The binder covers a broad surface of its target, a DUF600 family protein from Thalassolituus maritimus: exposed β-strands, the helices beside them and several connecting loops. All the structures and outcomes described here come from computation, and none has been measured.

Target sequence: MVNMSLTVDQIYEKIADNIVSSIDQKWEAAFIDFLYFGDAAEYKGTYIPEDGSEKTEFKVGYKNYKLLKELNLLTSTTQEPWNHARYVLSHNGEFSVTFEWDQDLTDEIEANS

Starting minibinder, 67 residues: GIYYLYRDDNPEPVPVEPREYSPERRLTITYRMEPVDGEDEYGNPKRLRIVEPLGVTRRYRRRRRRQ

This is the structural model for those sequences.
């Protein structure tokens, strides 16, 4: 029996909720850069404050790791794999995700495992 | 800025230096979202819900042929 799981859209919405709950000022745009290594990931969250201040870091947290890992399982295929994603959320209601493949990163991981 | 490394079997994130990368392929997917449940104490949307897809863009980097 196949259990209910999150859809890709639900993952995007949960990441957005996590971003909003993690930023404690009014913001114009928020970003997560996510690098996926199979059993690990590296990432950084930043946002642009609406008051004109410099781009500021926020803690992305472990719950976004689980969501991004599941997203990779659902969206990365042998024909269109990805190991980098950039998630962008705008205060005006636009969201985008950019998936990228970096072969040098994959080769490094395989050589060191 | 500093990245944080999360692992399946490591309960604590570890700070790491940013990596350089050279992506070969890019796929961008864009959606429109709408706010639900009002605003938080900072005036940001509390929660966002996808309304519709807006577009998909693909870009490929092709290697130049050797001469």
């Amino acid at each position: 029996m196949v259990n209910m799981s999150l859809t890709v859209d639900q993952i995007y919405e949960k990441i957005a909720d996590n971003i909003v709950s993690s930023i404690d000022q009014k913001w114009e745009a928020a970003f997560i850069d996510f690098l996926y290594f199979g059993d690990a990931a590296e990432y950084k969250g930043t946002y642009i404050p609406e008051d004109g201040s410099e781009k500021t870091e926020f803690k992305v947290g472990y719950k976004n790791y689980k969501l991004l890992k599941e997203l990779n399982l659902l969206t990365s295929t042998t024909q269109e794999p990805w190991n980098h994603a950039r998630y962008v959320l705008s205060h005006n209601g636009e969201f985008s995700v950019t998936f990228e493949w970096d072969q040098d990163l994959t080769d490094e991981i395989e050589a060191n495992s | 800025g500093i990245y944080y490394l999360y692992r399946d079997d490591n309960p604590e994130p570890v700070p790491v230096e940013p990596r350089e990368y050279s992506p070969e392929r890019r796929l961008t997917i864009t959606y429109r979202m709408e706010p639900v449940d009002g605003e938080d104490e900072y005036g940001n949307p509390k929660r966002l819900r996808i309304v519709e897809p807006l577009g998909v863009t693909r870009r490929y980097r092709r290697r130049r042929r050797r001469q």

Each trial makes one mutation in the incumbent, the best binder so far.

Problem: Binder Arg26, in the third strand, lies against target Thr98 and forms a salt bridge with Glu100. Would you expect Arg26→Lys to help the binder engage the target?

Solution: No, predicted engagement seems unaffected, and the incumbent stays. Lysine keeps the same contacts, suggesting that either positive side chain can serve the target's glutamate.

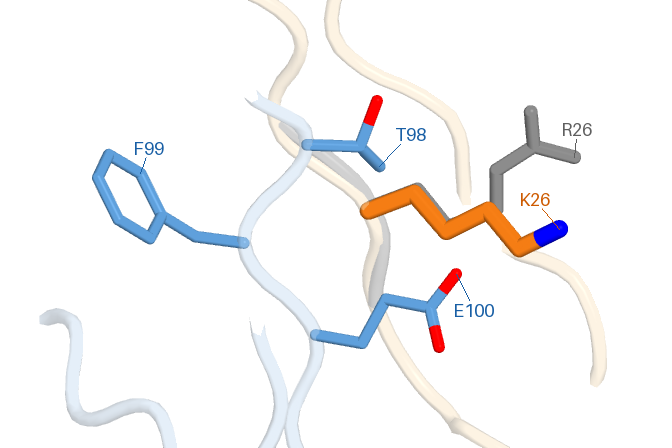
Arg26→Lys beside target Thr98, Phe99 and Glu100, with the old side chain gray, the new one orange and target residues blue. In every panel, a dashed line is a polar contact in that particular model; the description keeps to bonds found in a majority of the models.

Problem: Binder Leu5, in the first strand, touches target Glu42. Is the binder improved by Leu5→Phe?

Solution: It appears not; the prediction hardly changes, so leucine remains. The ring also reaches target Phe37 and Ala40, but some packing elsewhere is lost, perhaps offsetting the gain.

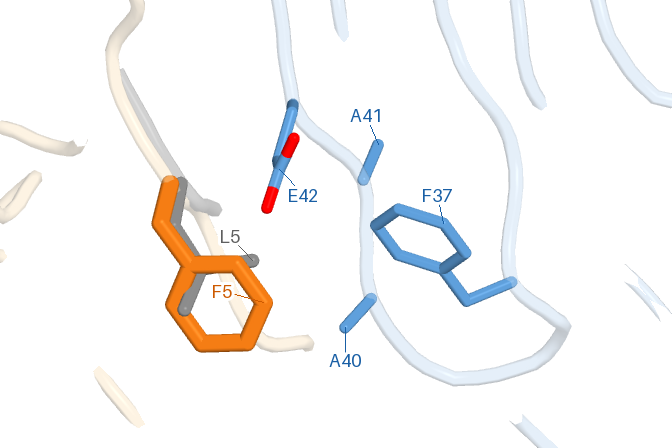
Leu5→Phe with target Phe37, Ala40 and Glu42.

Problem: Binder Tyr3, also in the first strand, rests on target Asp33, Glu42, Tyr43 and Lys44. Does Tyr3→Gln leave predicted affinity intact?

Solution: Yes, computed affinity is about the same, and the incumbent stands. Glutamine retains the contacts with target Tyr43 and Lys44 while new ones appear elsewhere, so the ring seems dispensable.

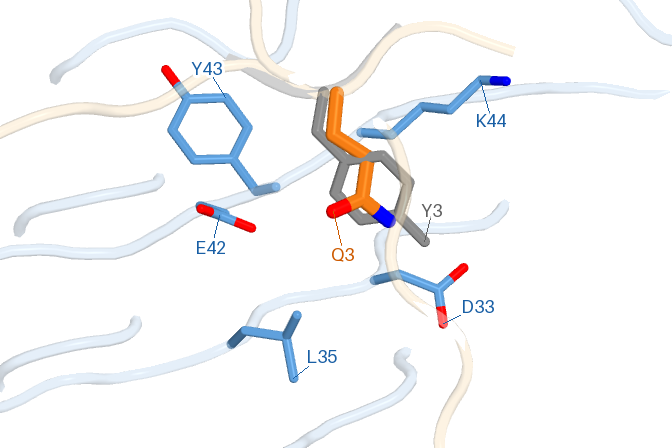
Tyr3→Gln with target Asp33, Glu42, Tyr43 and Lys44.

Problem: Binder Tyr31, in the third strand, nestles against target Tyr12 and Phe95 and pairs with the latter's backbone. True or false: the Tyr31→Asp variant is predicted to bind less tightly than the incumbent.

Solution: True, it is predicted to bind far less tightly and is discarded. The variant cannot be placed reliably on the target, so its contacts are unknown. Losing aromatic packing and putting a charge beside nonpolar rings is a likely cause.

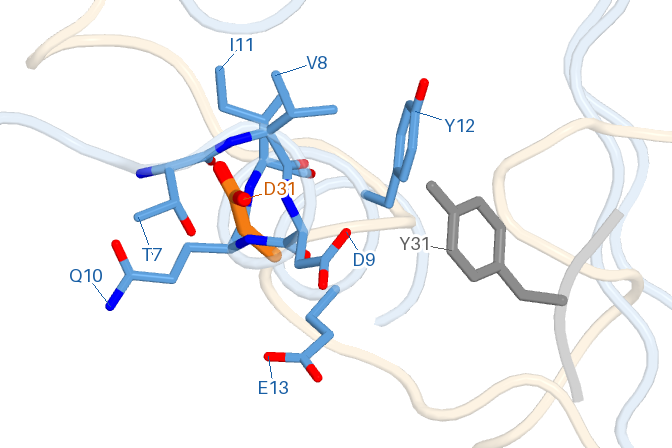
Tyr31→Asp, overlaid on the earlier design's pose, near target Asp9, Tyr12 and Glu13.

Problem: Binder Leu27, in the same strand, makes a backbone hydrogen bond with target Phe99. Would Leu27→Pro help or hurt the interaction?

Solution: It hurts in the prediction, and leucine stays. How the variant sits on the target is uncertain. Proline lacks a backbone amide hydrogen and restricts the chain's shape, so it probably disrupts strand pairing.

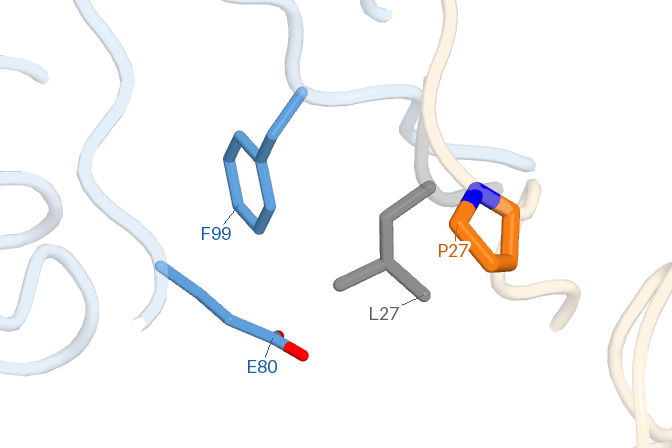
Leu27→Pro with target Glu80 and Phe99.

Problem: Binder Tyr6, in the first strand, pairs with the backbone of target Ala41 and touches Tyr43, Gly61, Tyr62 and Tyr65. If the Tyr6→Leu variant were built, would it beat the incumbent at binding?

Solution: Most likely, yes; it is predicted to bind better and becomes the incumbent. Leucine keeps the backbone bond and the contacts with the target tyrosines, while binder Tyr4 now leans on target Tyr43. A smaller nonpolar side chain may fit this aromatic patch more comfortably.

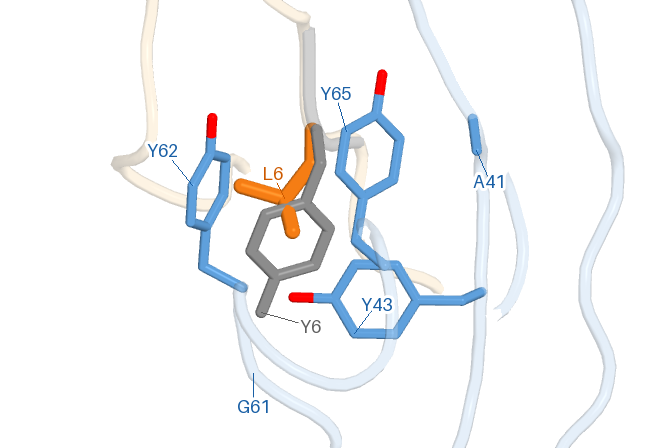
Tyr6→Leu among target Ala41, Tyr43, Tyr62 and Tyr65.

Problem: Binder Met33, in the third strand, touches target Glu13, Ala16, Gly93 and Phe95, with a backbone bond to Gly93. Would you expect Met33→Asn to help engagement?

Solution: No, modelled engagement is little changed, and methionine remains. Asparagine leaves the target helix but keeps the Gly93 bond and Phe95 contact. Its new hydrogen bond to the backbone of target Glu94 may compensate.

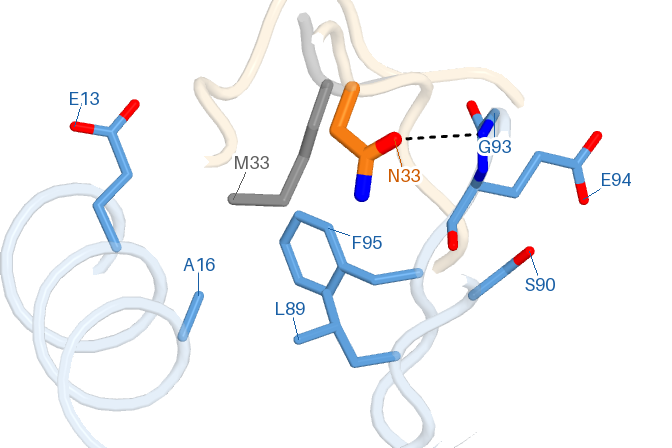
Met33→Asn with target Glu13, Ala16, Gly93, Glu94 and Phe95.

Problem: Binder Asn44, in a loop, hydrogen-bonds to the backbone of target Gln25 and Trp27 and rests against that tryptophan. Is the binder improved by Asn44→Asp?

Solution: It appears not; predicted binding worsens, and the mutation is dropped. Aspartate makes no lasting target contact, and binder Gly43 loses its bond to target Lys26. Asparagine's amide can donate hydrogen bonds, whereas the similarly sized carboxylate cannot, which may explain the loss.

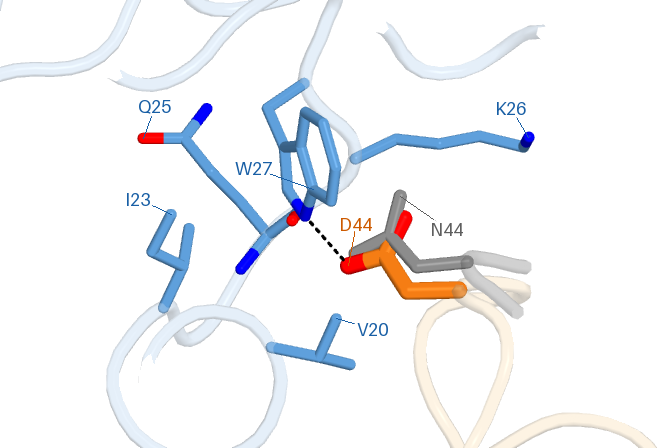
Asn44→Asp with target Gln25, Lys26 and Trp27.

Problem: Binder Leu48, in the fourth strand, contacts target Ala16 and Leu89. Does Leu48→Trp leave predicted affinity unchanged?

Solution: No, computed affinity actually increases, and this variant becomes the incumbent. Tryptophan keeps those contacts and extends to target His91 and Gly93. Its broad ring probably covers this partly nonpolar patch more fully, outweighing contacts lost by binder Met33, Gly43 and Ile50.

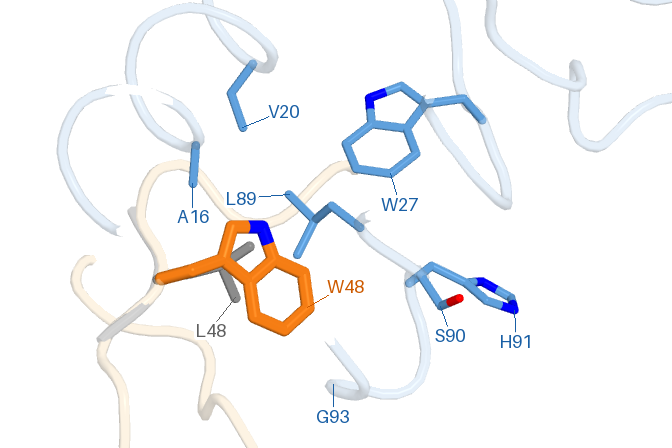
Leu48→Trp with target Ala16, Leu89, His91 and Gly93.

Problem: Binder Arg25, in the third strand, lies against target Pro81 and Trp101 and pairs with the latter's backbone. True or false: the Arg25→Thr variant is predicted to bind less tightly than the incumbent.

Solution: False; modelled binding is roughly equal, and the incumbent stays. Threonine gives up the packing but preserves the backbone bond, which may be what matters here.

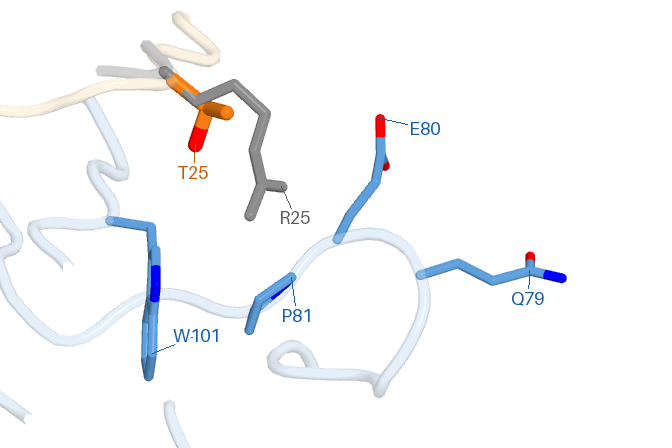
Arg25→Thr with target Glu80, Pro81 and Trp101.

Problem: Binder Ile2, in the opening loop, only grazes target Lys44 and Glu57. Would Ile2→Pro help or hurt the interaction?

Solution: Neither, really, according to the prediction, so isoleucine remains. Proline brushes the same residues, and binder Gly1 gains a bond to target Lys44. Proline is probably tolerated because this position lies outside the paired strands.

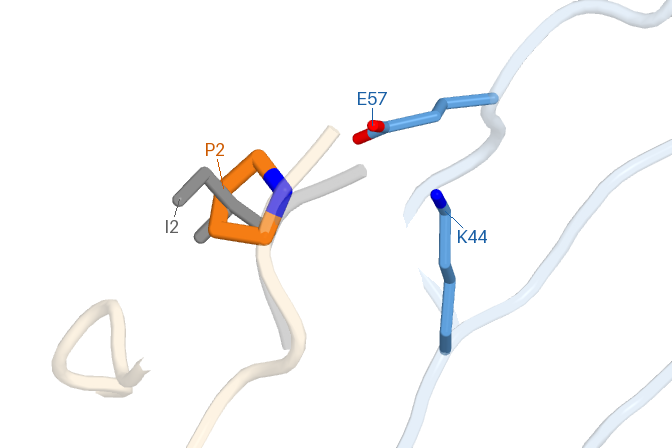
Ile2→Pro with target Lys44 and Glu57.

Problem: Binder Val16, in the second strand, touches target Glu42. Assuming the Val16→Ala variant were built, would it beat the incumbent?

Solution: Probably not; it is predicted to fall short and is set aside. Alanine still touches target Glu42, so the local contacts do not explain the result. Valine may better support the binder's strand, and farther away binder Glu24 loses a bond to target Gln103.

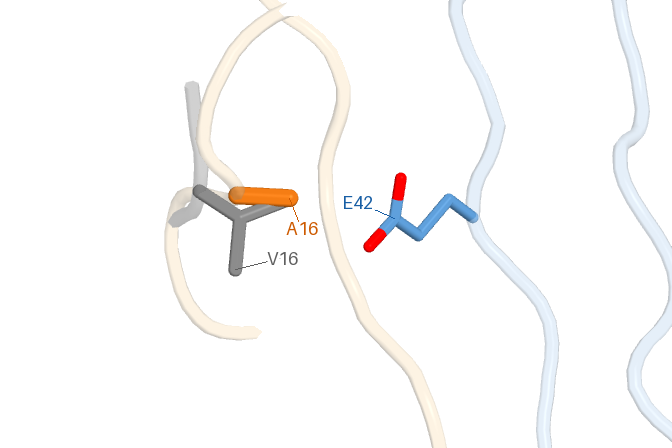
Val16→Ala beside target Glu42.

Problem: Binder Glu24 begins the third strand, bonding to the backbone of target Trp101 and Gln103 while sitting near the like-charged Asp102. Would you expect Glu24→Arg to help engagement?

Solution: No, it is predicted to hinder engagement, and glutamate stays. Arginine removes the like-charge pairing and keeps the bond to target Trp101, but loses the one to Gln103. Binder Arg25 also stops packing against target Trp101. These losses may outweigh any electrostatic relief.

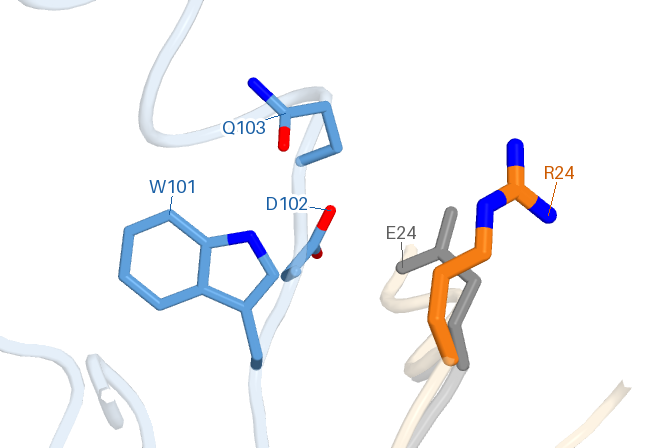
Glu24→Arg with target Trp101, Asp102 and Gln103.

Problem: Binder Tyr21, in a loop, contacts target Leu35, His84, Glu100, Asp102 and Leu105, and hydrogen-bonds to Asn83 and the Glu100 backbone. Is the binder improved by Tyr21→Thr?

Solution: It appears not; predicted binding barely moves, and the incumbent stands. Threonine only skims target Leu35, His84 and Asp102, and binder Glu24 loses its bond to target Gln103. The contacts do not explain this tolerance, which also cautions against blaming that bond alone for the previous two outcomes.

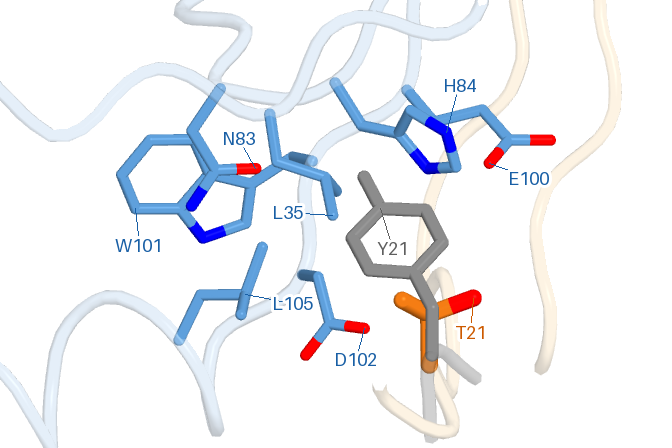
Tyr21→Thr with target Leu35, Asn83, His84, Glu100 and Asp102.

Problem: Binder Asn44 now touches target Lys26 as well as Trp27, and still bonds to the backbone of Gln25 and Trp27. Does Asn44→Glu leave predicted affinity intact?

Solution: No, computed affinity drops sharply, and asparagine is kept. Glutamate finds no stable partner, and binder Tyr42 loses contact with target Asp24. A new salt bridge from binder Asp40 to target Lys14 does not rescue the variant. As with aspartate, a carboxylate probably cannot replace the amide's hydrogen bonds, and the extra length may worsen the fit.

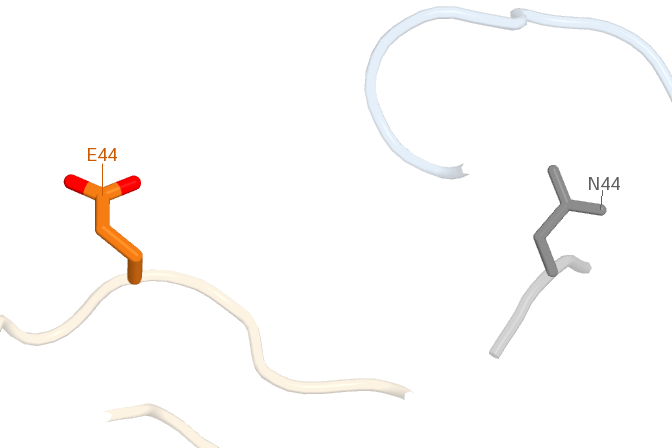
Asn44→Glu, with the old binder overlaid on the new pose.

Problem: Binder Leu27 still pairs with the backbone of target Phe99. True or false: the Leu27→Ile variant is predicted to bind less tightly than the incumbent.

Solution: False; expected binding is roughly equal, so leucine remains. Isoleucine keeps the backbone bond and adds a contact with target Glu80. Together with the proline result, this suggests that the position chiefly needs a residue suited to a strand.

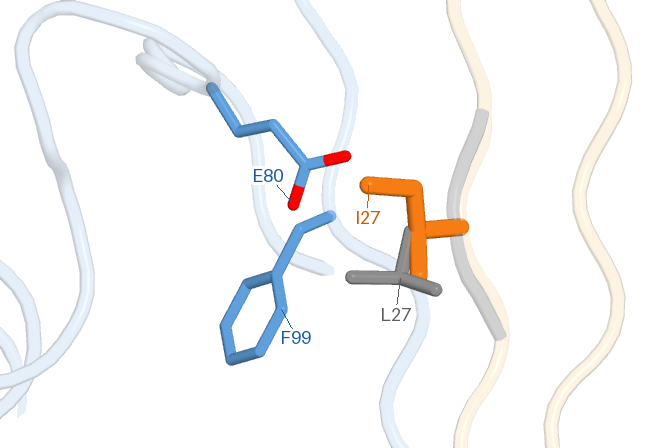
Leu27→Ile with target Glu80 and Phe99.

The best design overall carries Tyr6→Leu and Leu48→Trp. It is predicted to bind far better than the starting design, and its interface is modelled with confidence.

Final sequence: GIYYLLRDDNPEPVPVEPREYSPERRLTITYRMEPVDGEDEYGNPKRWRIVEPLGVTRRYRRRRRRQ

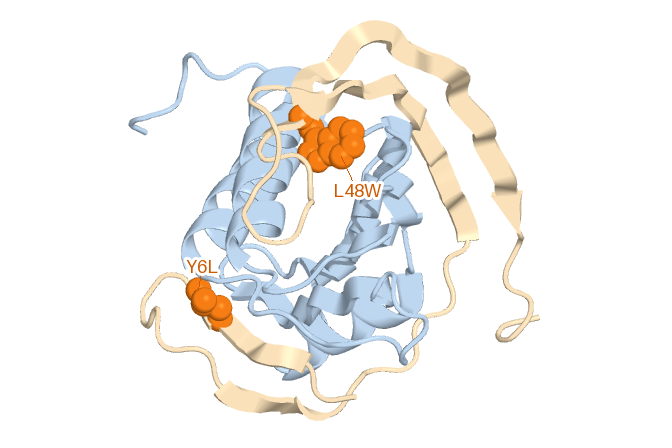
The final complex, with the target pale blue, the binder pale orange and the Tyr6→Leu and Leu48→Trp side chains as orange spheres.

The predictions favor a binder that pairs backbone to backbone with two target strands: its first strand along target Ala41 to Tyr43, and its third along target Gly93 to Trp101. On that framework they favor well-fitted hydrophobic side chains. Binder Leu6 sits among the target's tyrosines, the larger Trp48 covers target Ala16 and Leu89, and binder Tyr31 supplies a ring beside target Tyr12 and Phe95.

They also favor the neutral amide of binder Asn44 against the target's loop backbone and, for less clear reasons, valine over alanine at binder position 16 and glutamate over arginine at 24. Arginine or lysine serves at binder position 26, and leucine or isoleucine at 27, while positions 2, 3, 5, 21, 25 and 33 each tolerate the one replacement tried. The changes to avoid, by these predictions, are above all aspartate at binder position 31 and glutamate at 44, along with aspartate at 44 and proline within the paired strand at 27.